The starting design was an antibody Fv set against a DUF190 domain-containing protein from Nitrososphaerota. All structures and binding changes described here were computed, and none was measured at the bench.

Target: MQMDCGSFKIKKLKNSLKYYLPRVEGYLEVIKQLSAEFQGMSLIEFDGYFENKIEPAKYVMAEVHLDILDENKIIEQANCIRTQLNQKSLAIQINNELILVDGN

Starting design: VH: EVQLVQSGAEVKKPGSSVKVSCKASGGTFSKDATSWVRQAPGQGLEWMGVIIPSEDVTNYAQKFQGRVTITADESTSTAYMELSSLRSEDTAVYYCARASSDTDSIAELLYWGQGTLVTVSS VL: NFMLTQPHSVSESPGKTVTISCTRSSGNIRSTSVQWYQQRPGSAPTTVIYDNNKRPSGVPDRFSGSIDSSSNSASLTISGLKTEDEADYYCQSATLDSSVFVFGGGTKLTVL

Co-folded model of the target and the binder:
Amino acid sequence: MQMDCGSFKIKKLKNSLKYYLPRVEGYLEVIKQLSAEFQGMSLIEFDGYFENKIEPAKYVMAEVHLDILDENKIIEQANCIRTQLNQKSLAIQINNELILVDGN
Amino acid sequence: EVQLVQSGAEVKKPGSSVKVSCKASGGTFSKDATSWVRQAPGQGLEWMGVIIPSEDVTNYAQKFQGRVTITADESTSTAYMELSSLRSEDTAVYYCARASSDTDSIAELLYWGQGTLVTVSS
Amino acid sequence: NFMLTQPHSVSESPGKTVTISCTRSSGNIRSTSVQWYQQRPGSAPTTVIYDNNKRPSGVPDRFSGSIDSSSNSASLTISGLKTEDEADYYCQSATLDSSVFVFGGGTKLTVL
């Protein structure tokens, strides 16, 4: 009476990365660009309050899981995304650490 | 200075497997990423996969997933690439290449082995 | 994933300057570093440029690399061409998660 589900392998993806993208002009192009860099990506739309706001803003969270994480390259990319979306600040999360990438 | 010395040429029959070795001297073998790259006659360079021994990390190109196994033996500073179910189109020179721990990325292949010709003939 | 496109061949006279392009099909050329490899006939590749514009020890400064964001491309420039520079040249980059490395198709440089 044992179930036979076959043999299996696992692969652990040790790191998580989230991009908090405002849904402003160009954000779909950013999502398309991100999809060229990662093997899989989950998208969750949400409303958020950031930057001492009066009204919530519309966002999409792009979440990826990866084994190899180069924090400096990810932060540099996040700054390019910030500039592309014409934002003063962009939030990303690496594992449990929220990182705010601010322009000068 | 890192030097990579590969095992010698091999002649194989279709359906068999080949295991190529790449012995490193110098550098920090366990922390350095080792990639395998092949080149069919008259063709360009084709990435097969990478290993980082200290991280127990391997990534394979999708084309080779299920046929290739990349391993490392830290005690001998040697990386291995095994390709199974060989076909005539697997005839190529197989290179190991290494990124240094001094670089910012495991994709920055600074050092190359001399290459290993694998011929698959029916 | 993405593709890196190079011209099939280029040629130039000794003493002149040549530029080899490498265009990324999707994503941003600036997301990850670009490498350039030289391969002479019958030999293993050697690295002439890494991290966009850095030269390994022993590579002459007439080899230089650059990035052009507007065309989403990288370039290898070889000045003061010598006959020994006749070789195949490959650009290479990776996905940001380093799960895939991508080589360009290669460019045959003829020095005539």

Numbering runs sequentially along each chain. Light-chain CDR-L3 formed the center of the interface: L96 lay among target E37, F38, K73, I74 and Q77, D97 rested against target F38 and L66, and S98 met target I68. Nearby, light-chain R24 and S31 made polar contacts with target E37, and light-chain D51 paired with target K73. Heavy-chain CDR-H2 covered target K11, K14, D67 and I68.

## Step 1: Heavy-chain 57 and light-chain 99

Heavy-chain V57→I / light-chain S99→T came out ahead in the prediction. In CDR-H2, isoleucine lay against target D67 and I68 as valine had, while in CDR-L3, threonine kept serine's hydrogen bond to target Q39. Each edit added a carbon while preserving the chemistry, perhaps improving the fit, though their contributions were not separated. This variant became the parent, the design on which further edits were made.

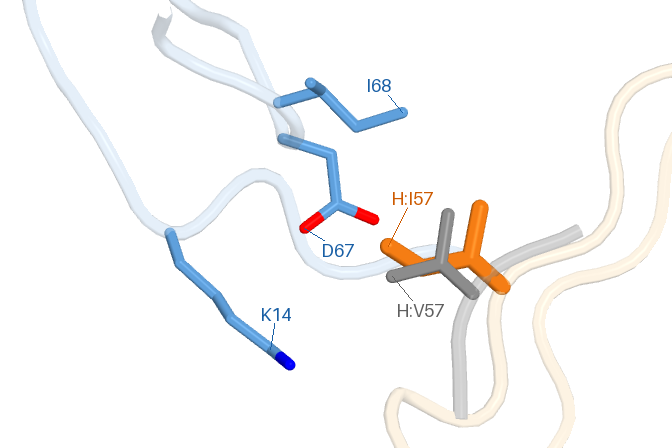
Heavy-chain V57→I near target K14, D67 and I68, with the old side chain gray, the new one orange and target residues blue. In every panel, a dashed line is a polar contact in that particular model; some don't hold up in repeat predictions, and the text doesn't count them.

## Step 2: Light-chain 96 and 99

Light-chain L96→N / T99→R was predicted to be severely damaging, and the parent stayed. The variant could not be placed reliably on the target. Polar asparagine probably suited target F38 and I74 less well than leucine, and arginine may have been too long for threonine's place beside target Q39. Either edit could have been responsible.

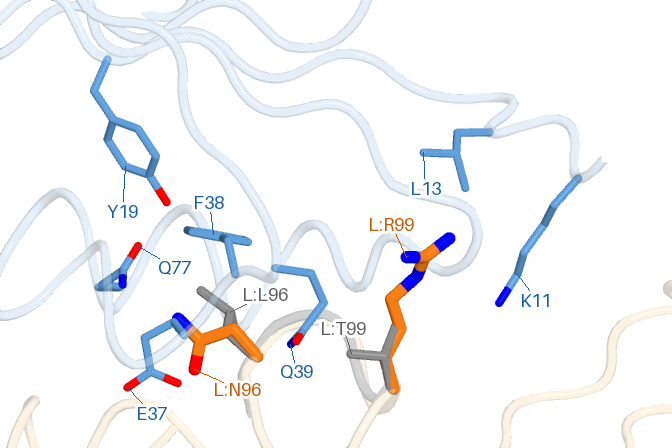
Light-chain L96→N / T99→R laid onto the parent's pose, near target E37, F38, Q39 and Q77.

## Step 3: Light-chain 31

Light-chain S31→L was predicted to be tolerated, with no advantage, and was not kept. This CDR-L1 residue exchanged its hydrogen bond to target E37 for packing against E76 and Q77. Light-chain R30 gained a salt bridge to target E76 and light-chain D97 a hydrogen bond to target Q39, but light-chain L96 lost contact with target F38 and K73. The gains and losses apparently balanced.

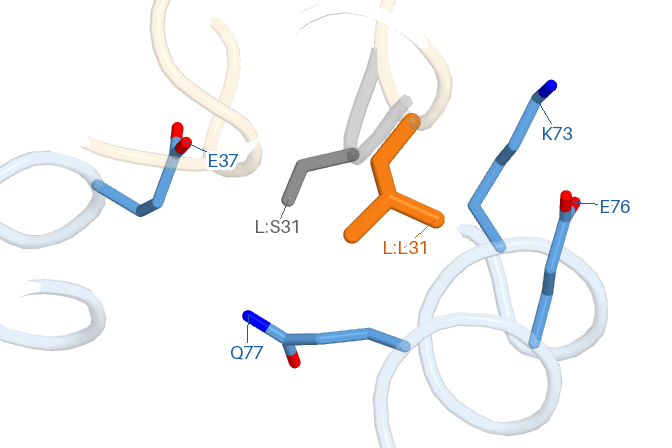
Light-chain S31→L among target E37, K73, E76 and Q77.

## Step 4: Two lysines

Heavy-chain I57→K / light-chain L96→K came out far behind in the prediction and was dropped. No dependable binding arrangement emerged. Both original side chains had supplied nonpolar packing, I57 against target D67 and I68, and L96 around target F38 and I74. A lysine at 96 would have brought charge to that hydrophobic patch, close to target K73, a plausible but unisolated cause.

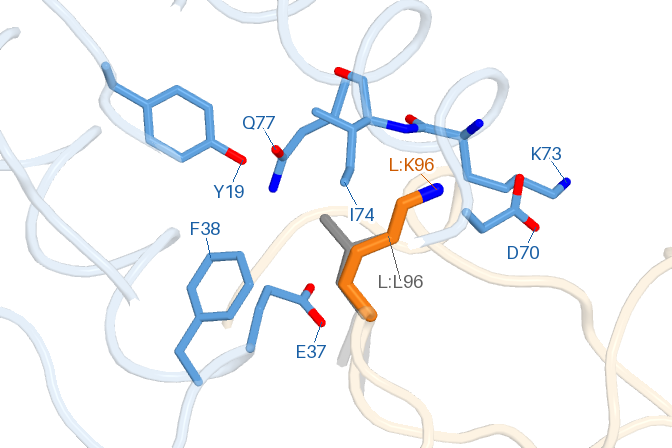
Light-chain L96→K laid onto the parent's pose, near target F38, K73 and I74.

## Step 5: Edits in four loops

The prediction found heavy-chain A33→P / D56→G with light-chain T32→H / D97→S very harmful, and none was retained. The variant's position on the target was uncertain. Of the replaced residues, only light-chain D97 had made steady contact, against target F38 and L66. That made it the leading suspect, although proline and glycine can also alter loop shape.

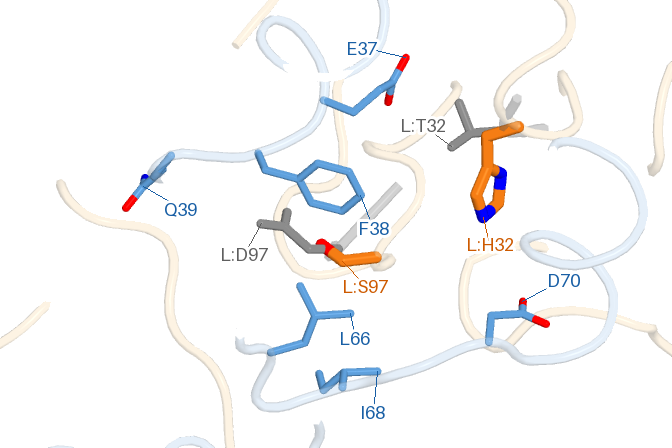
Light-chain D97→S / T32→H with target E37, F38, Q39 and L66.

## Step 6: Serine at light-chain 97

On its own, light-chain D97→S was also predicted to be severely damaging and was discarded. Again there was no trustworthy pose, so this edit was sufficient for a loss like that in step 5. Serine is shorter than aspartate and uncharged. It may have lost the fit against target F38 and L66, or an interaction that held CDR-L3 in shape.

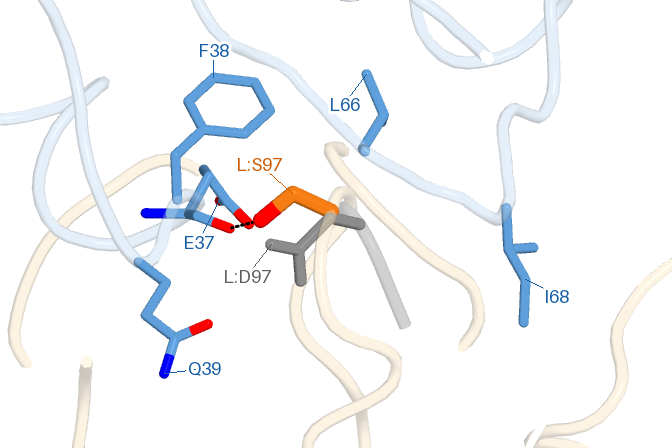
Light-chain D97→S beside target F38, Q39 and L66.

## Step 7: Leucine at light-chain 97, with other edits

Heavy-chain E55→D / T58→S with light-chain G27→D / D97→L fell far behind the parent in the prediction and was set aside. The complex could not be modelled with confidence. In the parent, heavy-chain E55 and light-chain G27 had only grazed the target, and heavy-chain T58 had bonded to target K11 through its backbone. Leucine might seem a natural partner for target F38 and L66, but losing aspartate was again a possible cause. So was placing an acid at light-chain 27, near target E37.

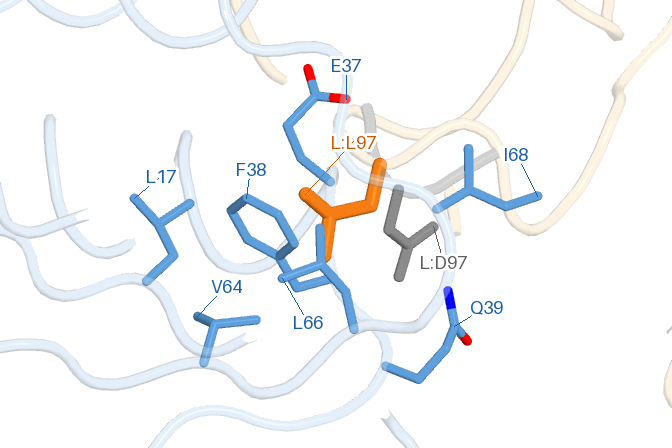
Light-chain D97→L laid onto the parent's pose, near target F38, V64 and L66.

## Step 8: Light-chain 32

Light-chain T32→N was predicted to be helpful and was carried into the new parent. Threonine at this CDR-L1 position had made no consistent contact, whereas asparagine just reached K73 on a target helix. An amide is a reasonable neighbor for lysine, but so faint a contact explained the gain only in part.

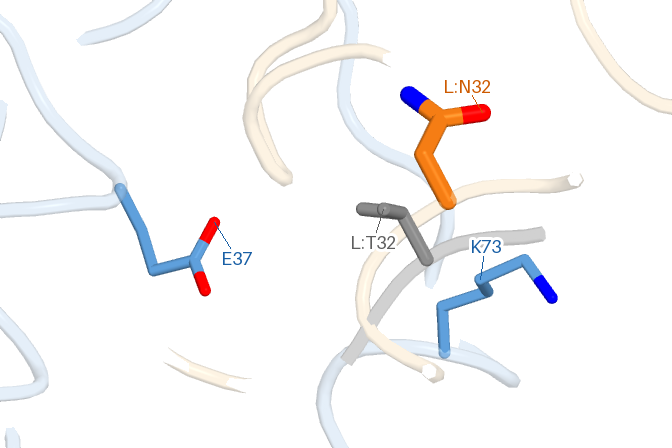
Light-chain T32→N near target E37 and K73.

## Step 9: Polar and charged replacements

Heavy-chain T58→Q with light-chain N32→Q / L96→R / V100→T was predicted to be very harmful, leaving the parent unchanged. No reliable placement was found. Light-chain N32 and V100 had only brushed target K73 and Q39, respectively, and heavy-chain T58 had used its backbone, whereas light-chain L96 had packed extensively. Every polar or charged replacement of that leucine accompanied a large loss, suggesting a need for hydrophobic character, though none was tested alone.

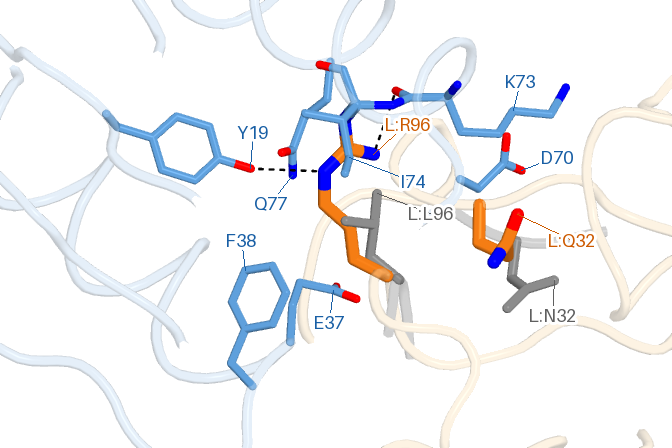
Light-chain L96→R / N32→Q with target E37, F38, K73 and I74.

## Step 10: Heavy-chain 58

Heavy-chain T58→I came out level with the parent in the prediction and was not adopted. The hydrogen bond from this CDR-H2 residue to target K11 survived, presumably because a backbone bond did not need threonine's hydroxyl. Light-chain R30 gained a salt bridge to target E76, as in step 3, again without net benefit.

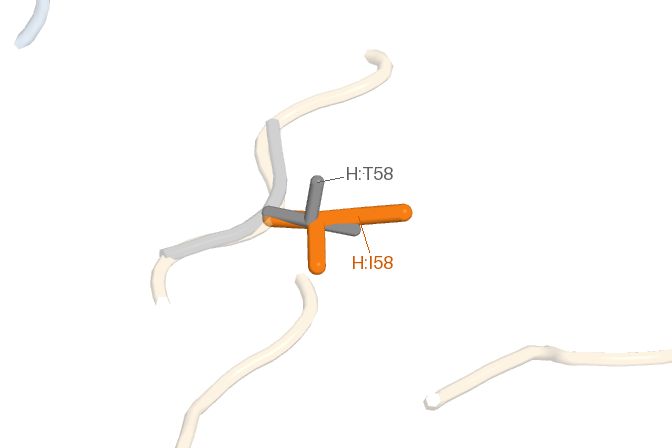
Heavy-chain T58→I, with no target residue close enough to be drawn.

## Step 11: Heavy-chain 53

Heavy-chain P53→V was predicted to be harmless but no improvement, so proline stayed. Neither residue made lasting contact with the target, and CDR-H2 apparently did not depend on proline's rigidity here.

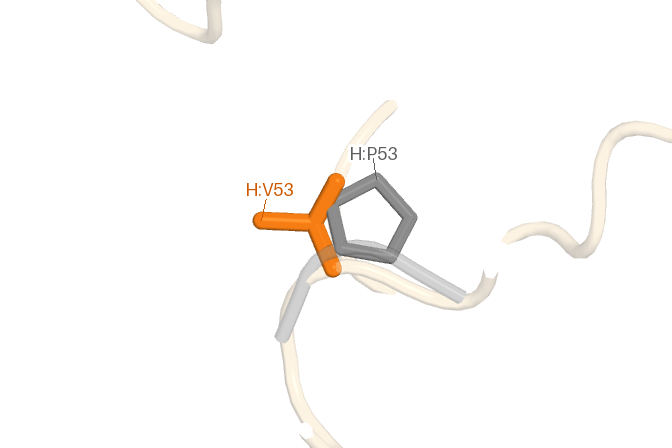
Heavy-chain P53→V, with no target residue near enough to show.

## Step 12: Phenylalanine at light-chain 97

Light-chain D97→F put the design far behind in the prediction and was rejected. An aromatic ring could in principle have packed with target F38 and L66, yet no credible pose resulted. Since small, polar serine had also failed alone, crowding could not explain everything. Aspartate's particular shape or charge probably mattered, for reasons its contacts did not reveal.

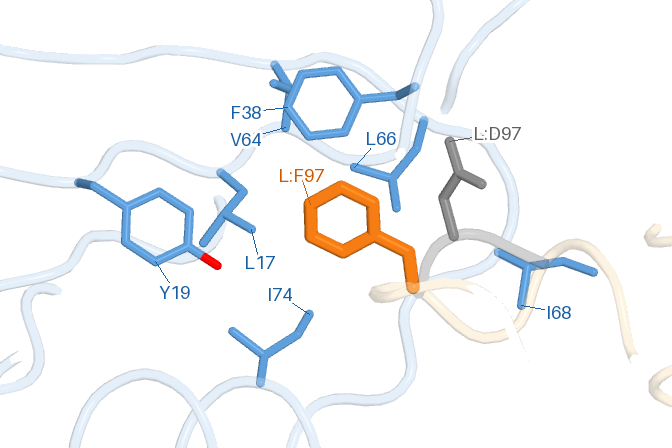
Light-chain D97→F among target Y19, F38, L66 and I68.

## Step 13: CDR-H3, CDR-L1 and CDR-L3

Heavy-chain D104→S with light-chain S33→T / S98→Y / V100→N was predicted to be advantageous, and all four edits entered the parent. Light-chain Y98 kept serine's contact with target I68 and extended to target D70, adding packing and a hydrogen bond. Heavy-chain S104 replaced an acid that had skimmed target D70, possibly easing repulsion, and made a backbone hydrogen bond to target K73. Light-chain T33 remained in marginal contact with target K73, while light-chain N100 lost valine's faint contact with target Q39.

Elsewhere, heavy-chain I52 met target I68, heavy-chain N59 bonded to target D67, and light-chain N1 bonded backbone to backbone with target A36. Links from heavy-chain E55 to target K14 and from light-chain N28 to target E37 disappeared. This step alone could not assign credit to any one edit.

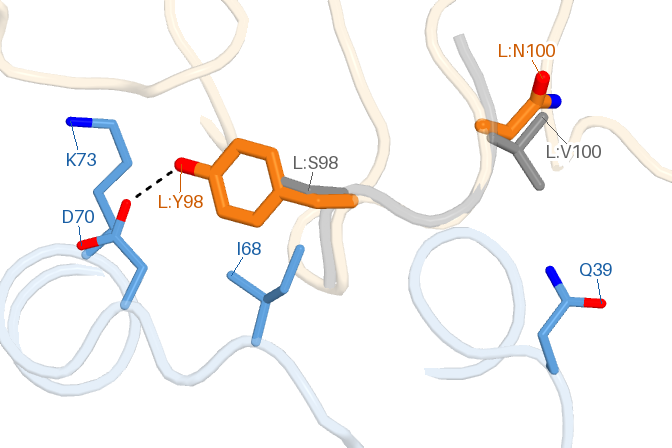
Light-chain S98→Y / V100→N with target Q39, I68, D70 and K73.

## Step 14: Heavy-chain 57 and 105

Heavy-chain I57→M / S105→D came out behind in the prediction and was not kept. Methionine retained the packing against target D67 and I68. In CDR-H3, aspartate turned serine's glancing contact with target K73 into a salt bridge, but also approached the like charge of target D70. Light-chain N32 and Y98 gained hydrogen bonds to target K73, while heavy-chain I52, N59 and S104 lost the contacts acquired in step 13. Repulsion and those losses may have outweighed the new bonds.

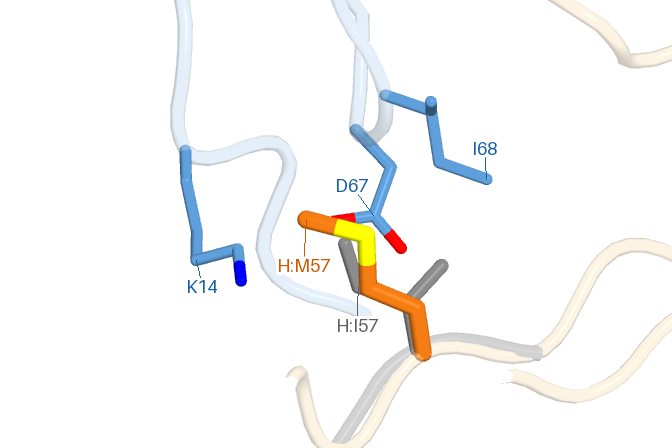
Heavy-chain I57→M near target K14, D67 and I68.

## Step 15: Light-chain 98

Light-chain Y98→L was predicted to be highly damaging, so tyrosine remained. Leucine still touched target I68 but lost both the packing and the hydrogen bond at target D70. Heavy-chain N59, S104 and I106 also lost contacts with target D67, K73 and I68, respectively. Tyrosine's ring and hydroxyl thus seemed to support the neighboring heavy-chain interface as well as their own.

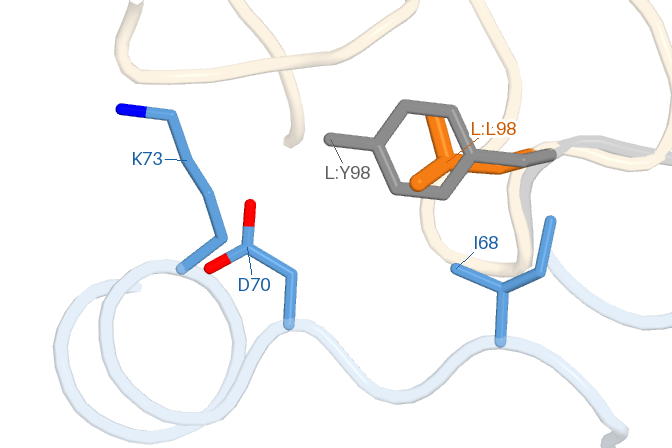
Light-chain Y98→L beside target I68, D70 and K73.

## Step 16: Two edits on each chain

Heavy-chain N59→R / S104→L with light-chain S31→T / T95→V came out far behind in the prediction, and the parent stood. Heavy-chain N59 had hydrogen-bonded to both target K11 and D67. Arginine formed a salt bridge with D67 but brought positive charge close to K11, probably a poorer match than a neutral amide. Heavy-chain L104 touched target N72 in place of the backbone bond to K73, and heavy-chain I52, I57 and T58 lost contacts too. Both light-chain positions kept their contacts with target E37, which pointed toward the heavy-chain edits without proving them responsible.

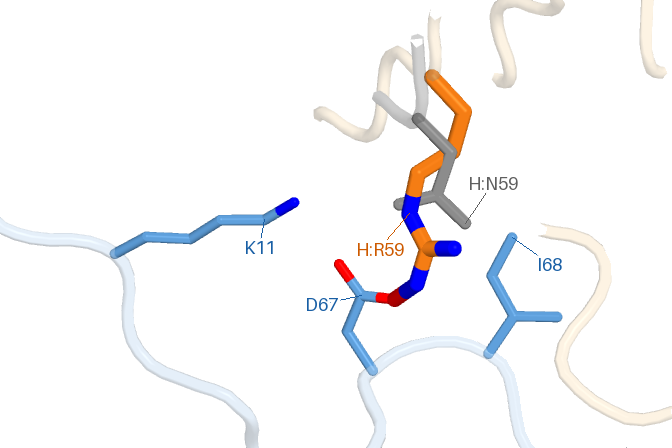
Heavy-chain N59→R with target K11, D67 and I68.

## What the predictions favored

The best design came from step 13 and finished far ahead of the start in the prediction. It carried heavy-chain V57→I / D104→S and light-chain T32→N / S33→T / S98→Y / S99→T / V100→N.

Final design: VH: EVQLVQSGAEVKKPGSSVKVSCKASGGTFSKDATSWVRQAPGQGLEWMGVIIPSEDITNYAQKFQGRVTITADESTSTAYMELSSLRSEDTAVYYCARASSDTSSIAELLYWGQGTLVTVSS VL: NFMLTQPHSVSESPGKTVTISCTRSSGNIRSNTVQWYQQRPGSAPTTVIYDNNKRPSGVPDRFSGSIDSSSNSASLTISGLKTEDEADYYCQSATLDYTNFVFGGGTKLTVL

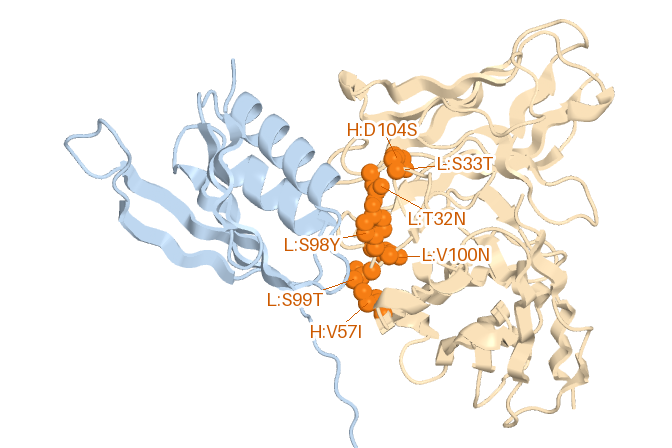
The whole final complex, with the target pale blue, the binder pale orange and side chains that differ from the start as orange spheres.

Light-chain CDR-L3 carried the core of this confidently modelled interface. The predictions favored hydrophobic leucine at 96 against target F38 and I74, aspartate at 97 beside target F38 and L66, and tyrosine at 98 spanning target I68 and D70. Single edits supported the choices at 97 and 98, while the case for 96 rested on combined edits.

Around that core, the favored design used nonpolar heavy-chain I52, I57 and I106 against target I68. Neutral polar residues met the polar rim: light-chain T99 at target Q39, light-chain N32 and heavy-chain S104 at target K73, and heavy-chain N59 between target K11 and D67. Heavy-chain 53 and 58 and light-chain 31 each tolerated a hydrophobic replacement without gain.

The predictions argued against polar or charged residues at light-chain 96, replacing light-chain D97, or trading light-chain Y98 for a purely aliphatic side chain. They also disfavored variants that added a charge where the target presented both signs together, at K11 and D67 or at D70 and K73, where each new salt bridge came with a like charge close by.